An arginine on a β-strand, with hydrophobic side chains nearby, marks the binding site on this PTS EIIB type-1 domain-containing protein from Pasteurellaceae. The starting design is a 68-residue minibinder that lays two helices across the site. All structures and outcomes here come from computational prediction, and none is an experimental measurement.

Target sequence: MFGLFKKTTKTESNETLPIDPADLLKALGGEGNIEQISSCITRLRAKLKDLSKVDSEALKTLGAAEVVNVSSGVQAIFGPLSADYAQALNKLLTKE

Starting binder: SAAEEERQIERLFRKYDVLVGNAMIEAGAKAIGAGKSPRQTGRAVMRAVNKLLRPLVREIRQVQAAFN

Here is the predicted structure of the unmutated complex.
């Protein structure tokens, strides 16, 4: 029985995101490409300077069910984690 | 046109914002009425939202296909 090699496992209280927010930043074209990050219940919303820098395949690999290009940026459907991802991205952009 | 496609997708997002909001309220109320903990209630709400993601994506892809 190796059962304790896994601690009681991560819990929701640990607030571990499934992905590294730096990978999200890179997929959106980097810090210099981002004008604004916000969220709704179903999606992460990114206002961007240059849509050609967006790596939609990377966003899908990171868990977006779909990525929608709009005139001012992209909306990536991450579902309920979208707000957490937006908060993590904004924390990176403000550098604490 | 790209402008019309974007308008139809924005309409889908507004539609699903309402559907998701209603689903969250219903799932939360049901969990509370069943005596669930706050953590259990949050999971029930999250599951209800997740169930609406597939139909949302399906409708988005239908709009995209209509404008290709």
């Amino acid at each position: 029985m190796f059962g304790l090699f896994k601690k009681t496992t991560k819990t929701e209280s640990n607030e571990t995101l499934p992905i590294d927010p730096a990978d999200l930043l890179k997929a959106l074209g980097g810090e210099g490409n981002i004008e604004q990050i916000s969220s709704c219940i179903t999606r992460l919303r990114a206002k961007l300077k240059d849509l050609s820098k967006v790596d939609s395949e990377a966003l899908k690999t990171l868990g977006a069910a779909e990525v929608v290009n709009v005139s001012s940026g992209v909306q990536a459907i991450f579902g309920p984690l979208s707000a957490d991802y937006a908060q993590a991205l904004n924390k990176l952009l403000t550098k604490e | 046109s790209a402008a019309e496609e974007e308008r139809q997708i924005e309409r889908l997002f507004r539609k699903y914002d309402v559907l998701v909001g209603n689903a969250m309220i219903e799932a939360g109320a049901k969990a509370i009425g069943a005596g669930k903990s706050p953590r259990q209630t949050g999971r029930a709400v999250m599951r209800a939202v997740n169930k609406l993601l597939r139909p949302l994506v399906r409708e988005i892809r239908q709009v995209q296909a209509a404008f290709n």

Each round mutates the baseline, meaning the best design so far. Mutated residues always belong to the binder.

Round 1 combines Glu6 to Phe, Arg43 to Asn, Leu53 to Met and Leu56 to His. Glu6 touches target Val70 and hydrogen-bonds to Ser71, Leu53 lies against target Thr42 and Gly79, and Leu56 against target Thr42 and Ile77. The binder's Arg43 has no consistent partner. Applied to the baseline, the set strongly disfavors predicted binding. The variant cannot be placed reliably on the target. A polar histidine may suit the surface at target Ile77 poorly, but the four effects cannot be separated.

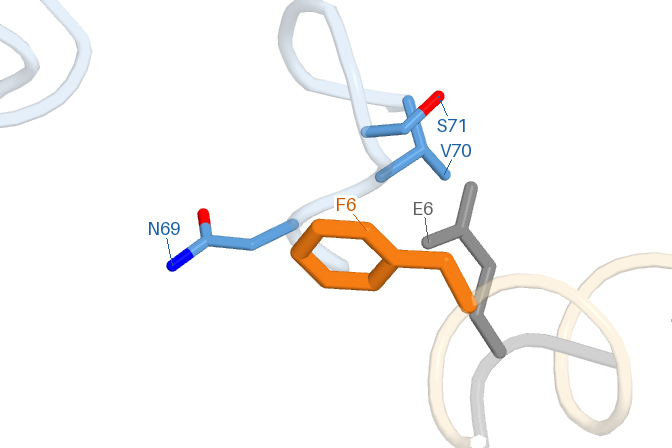
Glu6 to Phe beside target Asn69, Val70 and Ser71, with the old side chain gray, the new one orange and target residues blue. Throughout, dashed lines are the polar contacts of just the one model drawn; only those that persist from model to model count as bonds in the text.

Round 2 changes only Glu6 to Asn, again at the contact with target Val70 and Ser71. In predicted binding, the variant roughly matches the baseline and is not kept. The shorter Asn6 gives up the hydrogen bonds and only grazes target Asn69, which suggests that these bonds at the edge of the site contribute little.

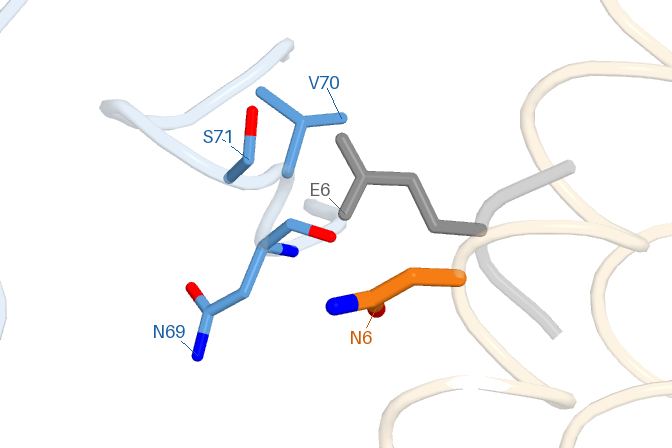
Glu6 to Asn near target Asn69, Val70 and Ser71.

Round 3 tries Val57 to Trp, where the valine rests on target Ala65, Glu66 and Ile77. Modelled binding drops sharply. No dependable pose emerges, probably because an indole ring is too large for the space between the second helix and the target's strands.

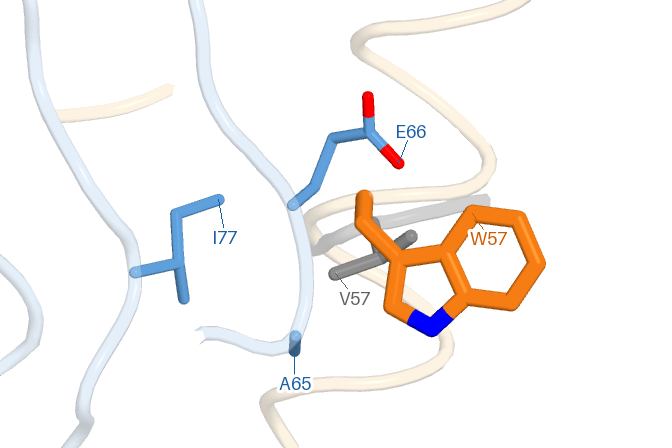
Val57 to Trp with target Ala65, Glu66 and Ile77.

Round 4 introduces Arg43 to Trp, Asn50 to Tyr, Leu53 to Lys and Ile60 to Thr. The binder's Arg43 is unengaged, while Asn50 meets target Pro80, Leu53 target Thr42 and Gly79, and Ile60 target Val68. Together the mutations are computed to disfavor binding heavily. Trp43 reaches target Met1, Tyr50 stays on Pro80, Lys53 merely brushes Ala65 and Phe78, and Thr60 shifts to Glu66 and Ile77. Binder Glu10 takes up contacts with target Val70 and Ser71, while binder Val49 leaves target Pro80. The binder seems to slip, possibly because two hydrophobic contact residues become polar.

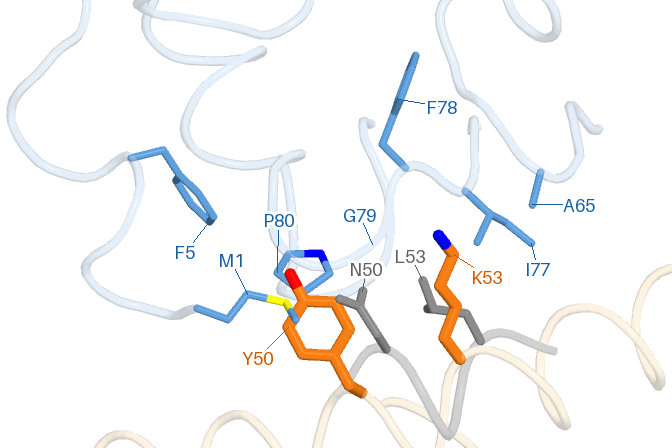
Leu53 to Lys and Asn50 to Tyr among target Met1, Phe5, Ala65, Ile77, Phe78, Gly79 and Pro80.

Round 5 pairs Arg43 to Glu, at a position without a steady contact, with Leu53 to Asp, at the contact with target Thr42 and Gly79. The prediction puts this variant far below the baseline and leaves its placement uncertain. Burying a carboxylate where leucine sat is the likelier cause, although neither mutation is tested alone.

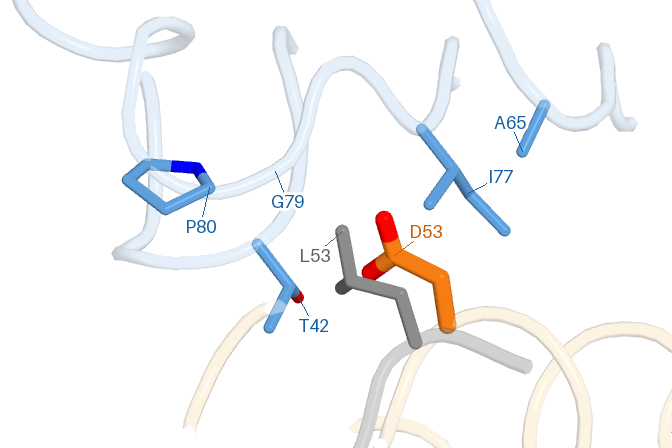
Leu53 to Asp with target Thr42, Ala65, Ile77, Gly79 and Pro80.

Round 6 tries Phe13 to Met with Leu56 to Met. Phe13 lies against target Arg43 and Gln75, and Leu56 against target Thr42 and Ile77. Predicted binding falls. Both methionines keep those partners and Met13 adds target Val68, though binder Val57 loses target Ala65. Flexible chains may reach the same residues while fitting less snugly than the ring and the leucine.

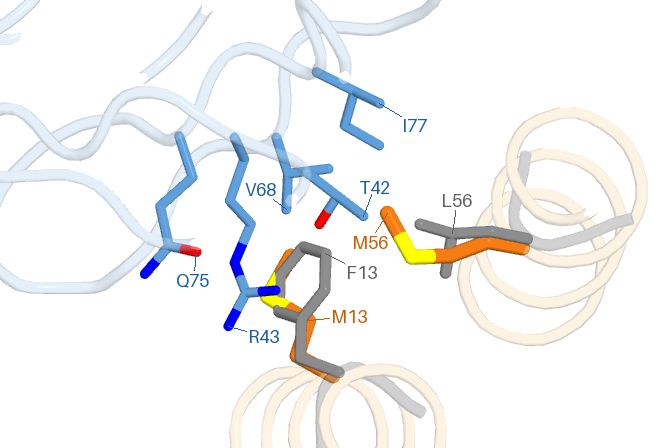
Phe13 to Met and Leu56 to Met facing target Thr42, Arg43, Val68, Gln75 and Ile77.

Round 7 makes the mutation Ile60 to Pro, where the isoleucine covers target Val68. Applied to the baseline, it is strongly unfavorable for modelled binding. The complex has no trustworthy pose. Proline lacks the backbone NH needed for helical hydrogen bonding, so it may distort the stretch carrying binder Val57 and Arg61 as well as shortening the side chain.

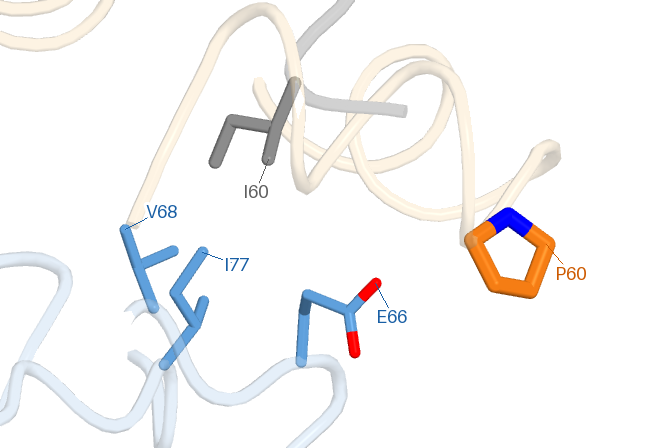
Ile60 to Pro near target Glu66, Val68 and Ile77, with the variant laid onto the baseline's pose.

Round 8 combines Ile9 to Val and Leu56 to Ile. Ile9 touches target Val68, and Leu56 touches target Thr42 and Ile77. The pair underperforms the baseline by a wide predicted margin. Val9 retains its partner, but Ile56 hardly reaches either of its own. Binder Val49 also loses target Ile41, and binder Arg61 its hydrogen bond to the backbone of target Ala65. Isoleucine branches closer to the backbone than leucine, so shape may matter here, though the smaller Val9 could also contribute.

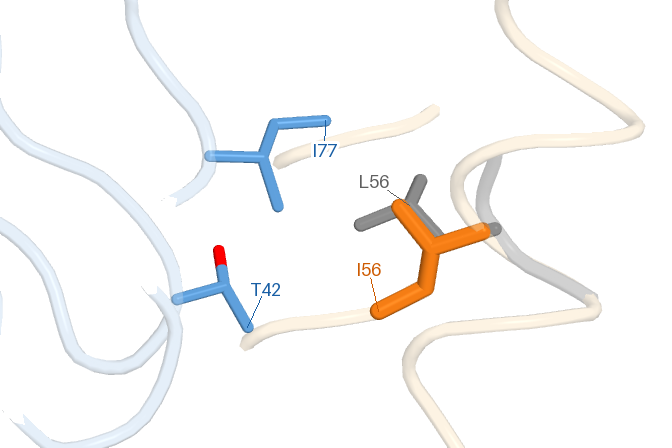
Leu56 to Ile opposite target Thr42 and Ile77.

Round 9 tries Phe13 to Gln, removing the ring from target Arg43 and Gln75. Binding is predicted to drop steeply. Gln13 still touches target Arg43 and forms a hydrogen bond to Gln75. That bond apparently cannot replace a broad aromatic face, which can both exclude water and interact favorably with arginine.

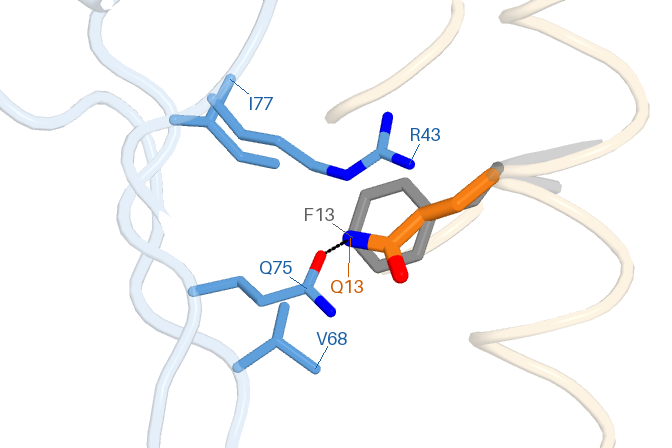
Phe13 to Gln with target Arg43, Val68, Gln75 and Ile77.

Round 10 changes Gln64 to Met, late in the second helix, where the glutamine only skims target Glu66 and Val67. The mutation favors predicted binding, and the variant becomes the baseline. Met64 settles against target Glu66, perhaps covering the nonpolar stem of that side chain. Binder Val57 loses target Ala65 and binder Ile60 loses target Val68, so the contacts explain the gain only in part.

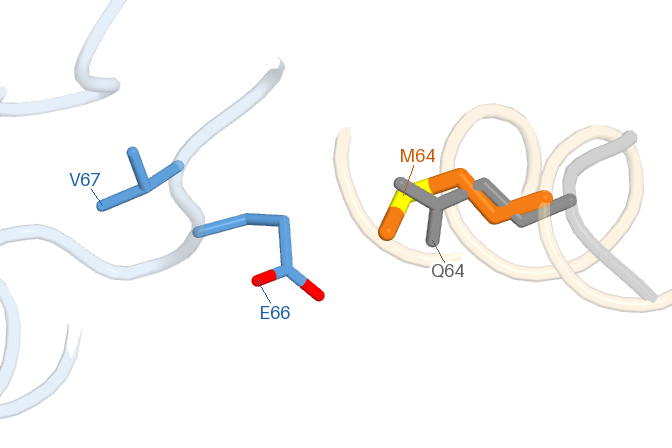
Gln64 to Met beside target Glu66 and Val67.

Round 11 tests Thr41 to Ile, at a binder position with no lasting target contact. The variant is about level with the baseline in computed binding and is not adopted. The isoleucine finds no partner either, as expected for a position away from the interface.

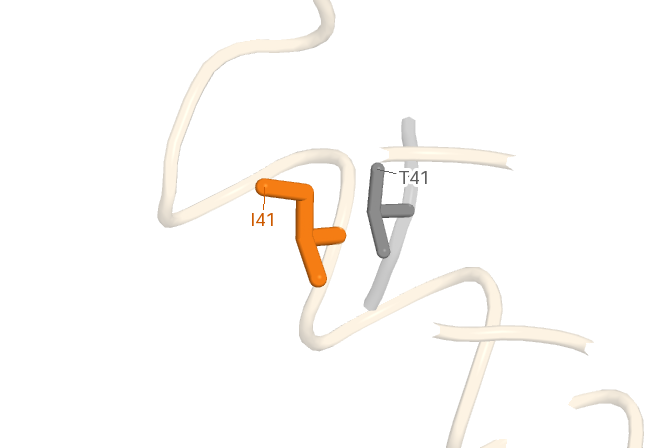
Thr41 to Ile on the binder, with no target residue close enough to be drawn.

Round 12 tries Asn50 to Leu with Arg61 to Ala. Asn50 touches target Pro80, while Arg61 forms a salt bridge with target Glu66 and a hydrogen bond to the backbone of Ala65. Modelled binding declines. Leu50 stays on target Pro80, but Ala61 reaches nothing. Loss of the arginine's polar interactions is the simplest explanation, although the pairing leaves it unproven.

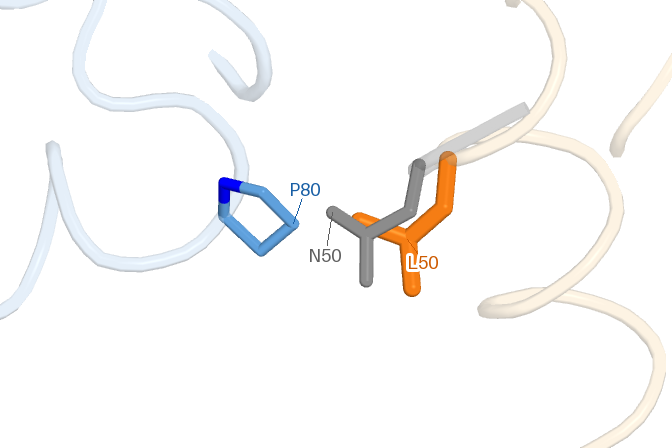
Asn50 to Leu next to target Pro80.

Round 13 introduces Glu10 to Asp, shortening a side chain that hydrogen-bonds to target Gln75. The mutation is essentially neutral for predicted binding, and the baseline keeps its glutamate. Asp10 holds no steady contact, so that hydrogen bond seems to be worth little.

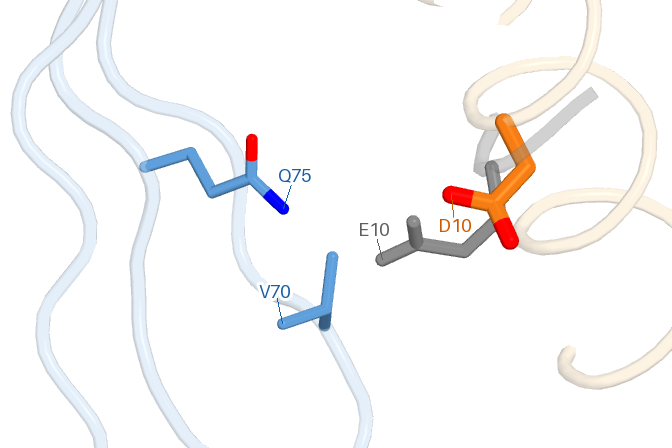
Glu10 to Asp near target Val70 and Gln75.

Round 14 combines Arg14 to Glu, Gly21 to Ala, Ile25 to Pro and Pro55 to Glu. None of the four original residues makes consistent contact with the target. The set is predicted to outperform the baseline, and all four mutations are carried forward. Only Ala21 approaches the target, lightly touching Ile41. However, binder Asp17 now lies against target Ile41 and hydrogen-bonds to the side chain and backbone of Thr42. Binder Asn50, Val57 and Met64 lose target Pro80, Ile77 and Glu66, respectively. Replacing a helical glycine and proline may reseat the helices, but a new proline enters too, and no single mutation can be credited.

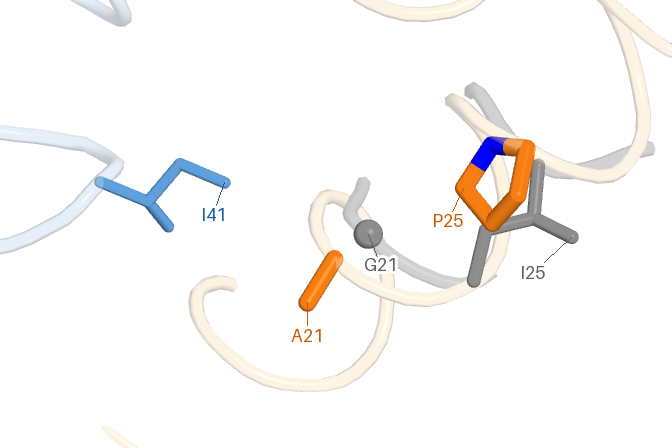
Gly21 to Ala and Ile25 to Pro near target Ile41, with the earlier binder laid onto the variant's pose.

Round 15 tries Ala21 to Met with Met64 to Gln, which restores the starting residue at 64. Ala21 grazes target Ile41, and Met64 by now only grazes target Glu66. Predicted binding rises, and this variant becomes the baseline. Met21 touches target Ile41 just as lightly, Gln64 has no steady partner, and binder Asn50 loses a contact with target Phe5. These contacts do not explain the gain. The earlier benefit of Met64 may have depended on packing that faded in round 14.

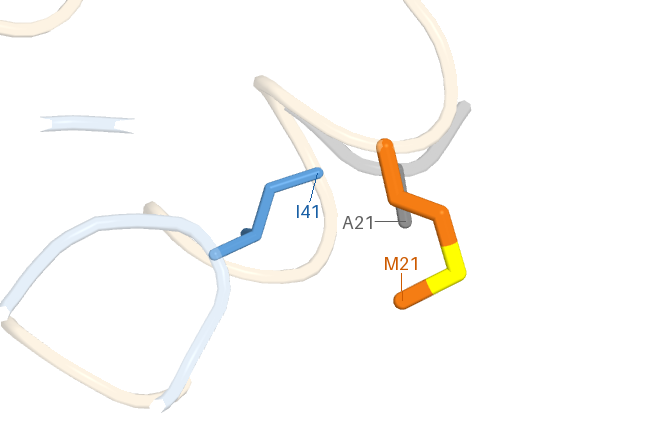
Ala21 to Met beside target Ile41.

Round 16 pairs Met21 to Pro with Gly33 to Ala. Met21 sits at the fringe of target Ile41, and Gly33 has no regular contact. Applied to the baseline, the pair greatly weakens computed binding. Pro21 presses on target Ile41 and binder Met46 gains target Pro80. However, binder Asp17 loses target Ile41 and its bond to the Thr42 backbone, and binder Glu10 loses a salt bridge with target Arg43. Proline at 21 cannot donate the helical hydrogen bond to residue 17, which may displace the aspartate, though Ala33 is not ruled out.

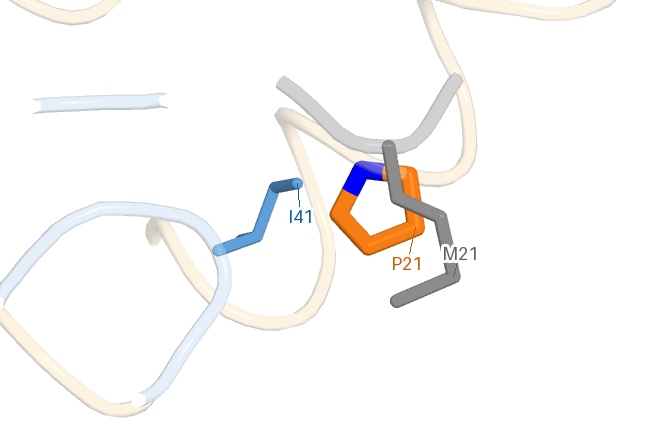
Met21 to Pro beside target Ile41.

Round 17 changes Phe13 to Ile, where the ring now spans target Arg43, Val68, Gln75 and Ile77. The variant falls well short of the baseline in predicted binding. Ile13 keeps only target Arg43 and Ile77, and target Thr42 loses binder Leu56 while gaining binder Val20. Together with the methionine and glutamine variants, this suggests that position 13 needs the breadth of the ring as well as hydrophobicity.

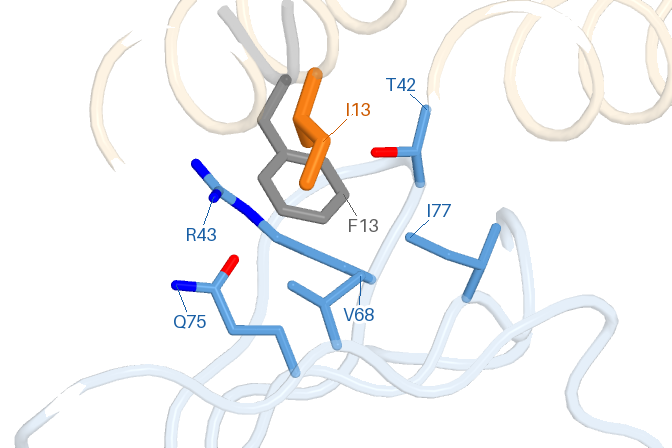
Phe13 to Ile among target Thr42, Arg43, Val68, Gln75 and Ile77.

The best design overall is that of round 15, which differs from the start by Arg14 to Glu, Gly21 to Met, Ile25 to Pro and Pro55 to Glu. It is predicted to bind far better than the starting design, with a confidently modelled interface.

Final binder: SAAEEERQIERLFEKYDVLVMNAMPEAGAKAIGAGKSPRQTGRAVMRAVNKLLRELVREIRQVQAAFN

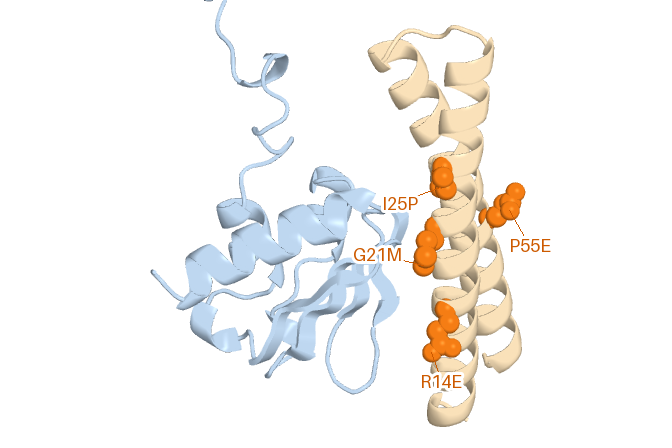
The final complex, with the target pale blue, the binder pale orange and side chains that differ from the start as orange spheres.

Against this target, the predictions favor a closely fitted hydrophobic center, led by the binder's Phe13 on target Arg43, Val68, Gln75 and Ile77. They favor leucines at binder positions 53 and 56, over target Thr42, Gly79 and Ile77, although these are only varied alongside other mutations. A compact Val57 suits target Ala65 and Glu66. In the final model, binder Ile9 and Ile60 cover target Val68, binder Val20 covers target Ile41, and binder Met24 and Val49 cover target Pro80.

Around this center, the favored design has complementary charges. Binder Asp17 pairs with target Arg43 and hydrogen-bonds to Thr42, binder Glu10 pairs with target Arg43 and Arg45, and binder Arg61 with target Glu66. Positions 6 and 10 each tolerate a shorter polar residue when tested, and the gains that last arise from mutations with little direct contact.

The predictions argue against losing the ring at 13, adding great bulk at 57 and placing proline at 60. With less certainty, they also argue against charge at 53, changes of shape at 56, removal of Arg61 and proline at 21, even though the final design accommodates a proline at 25.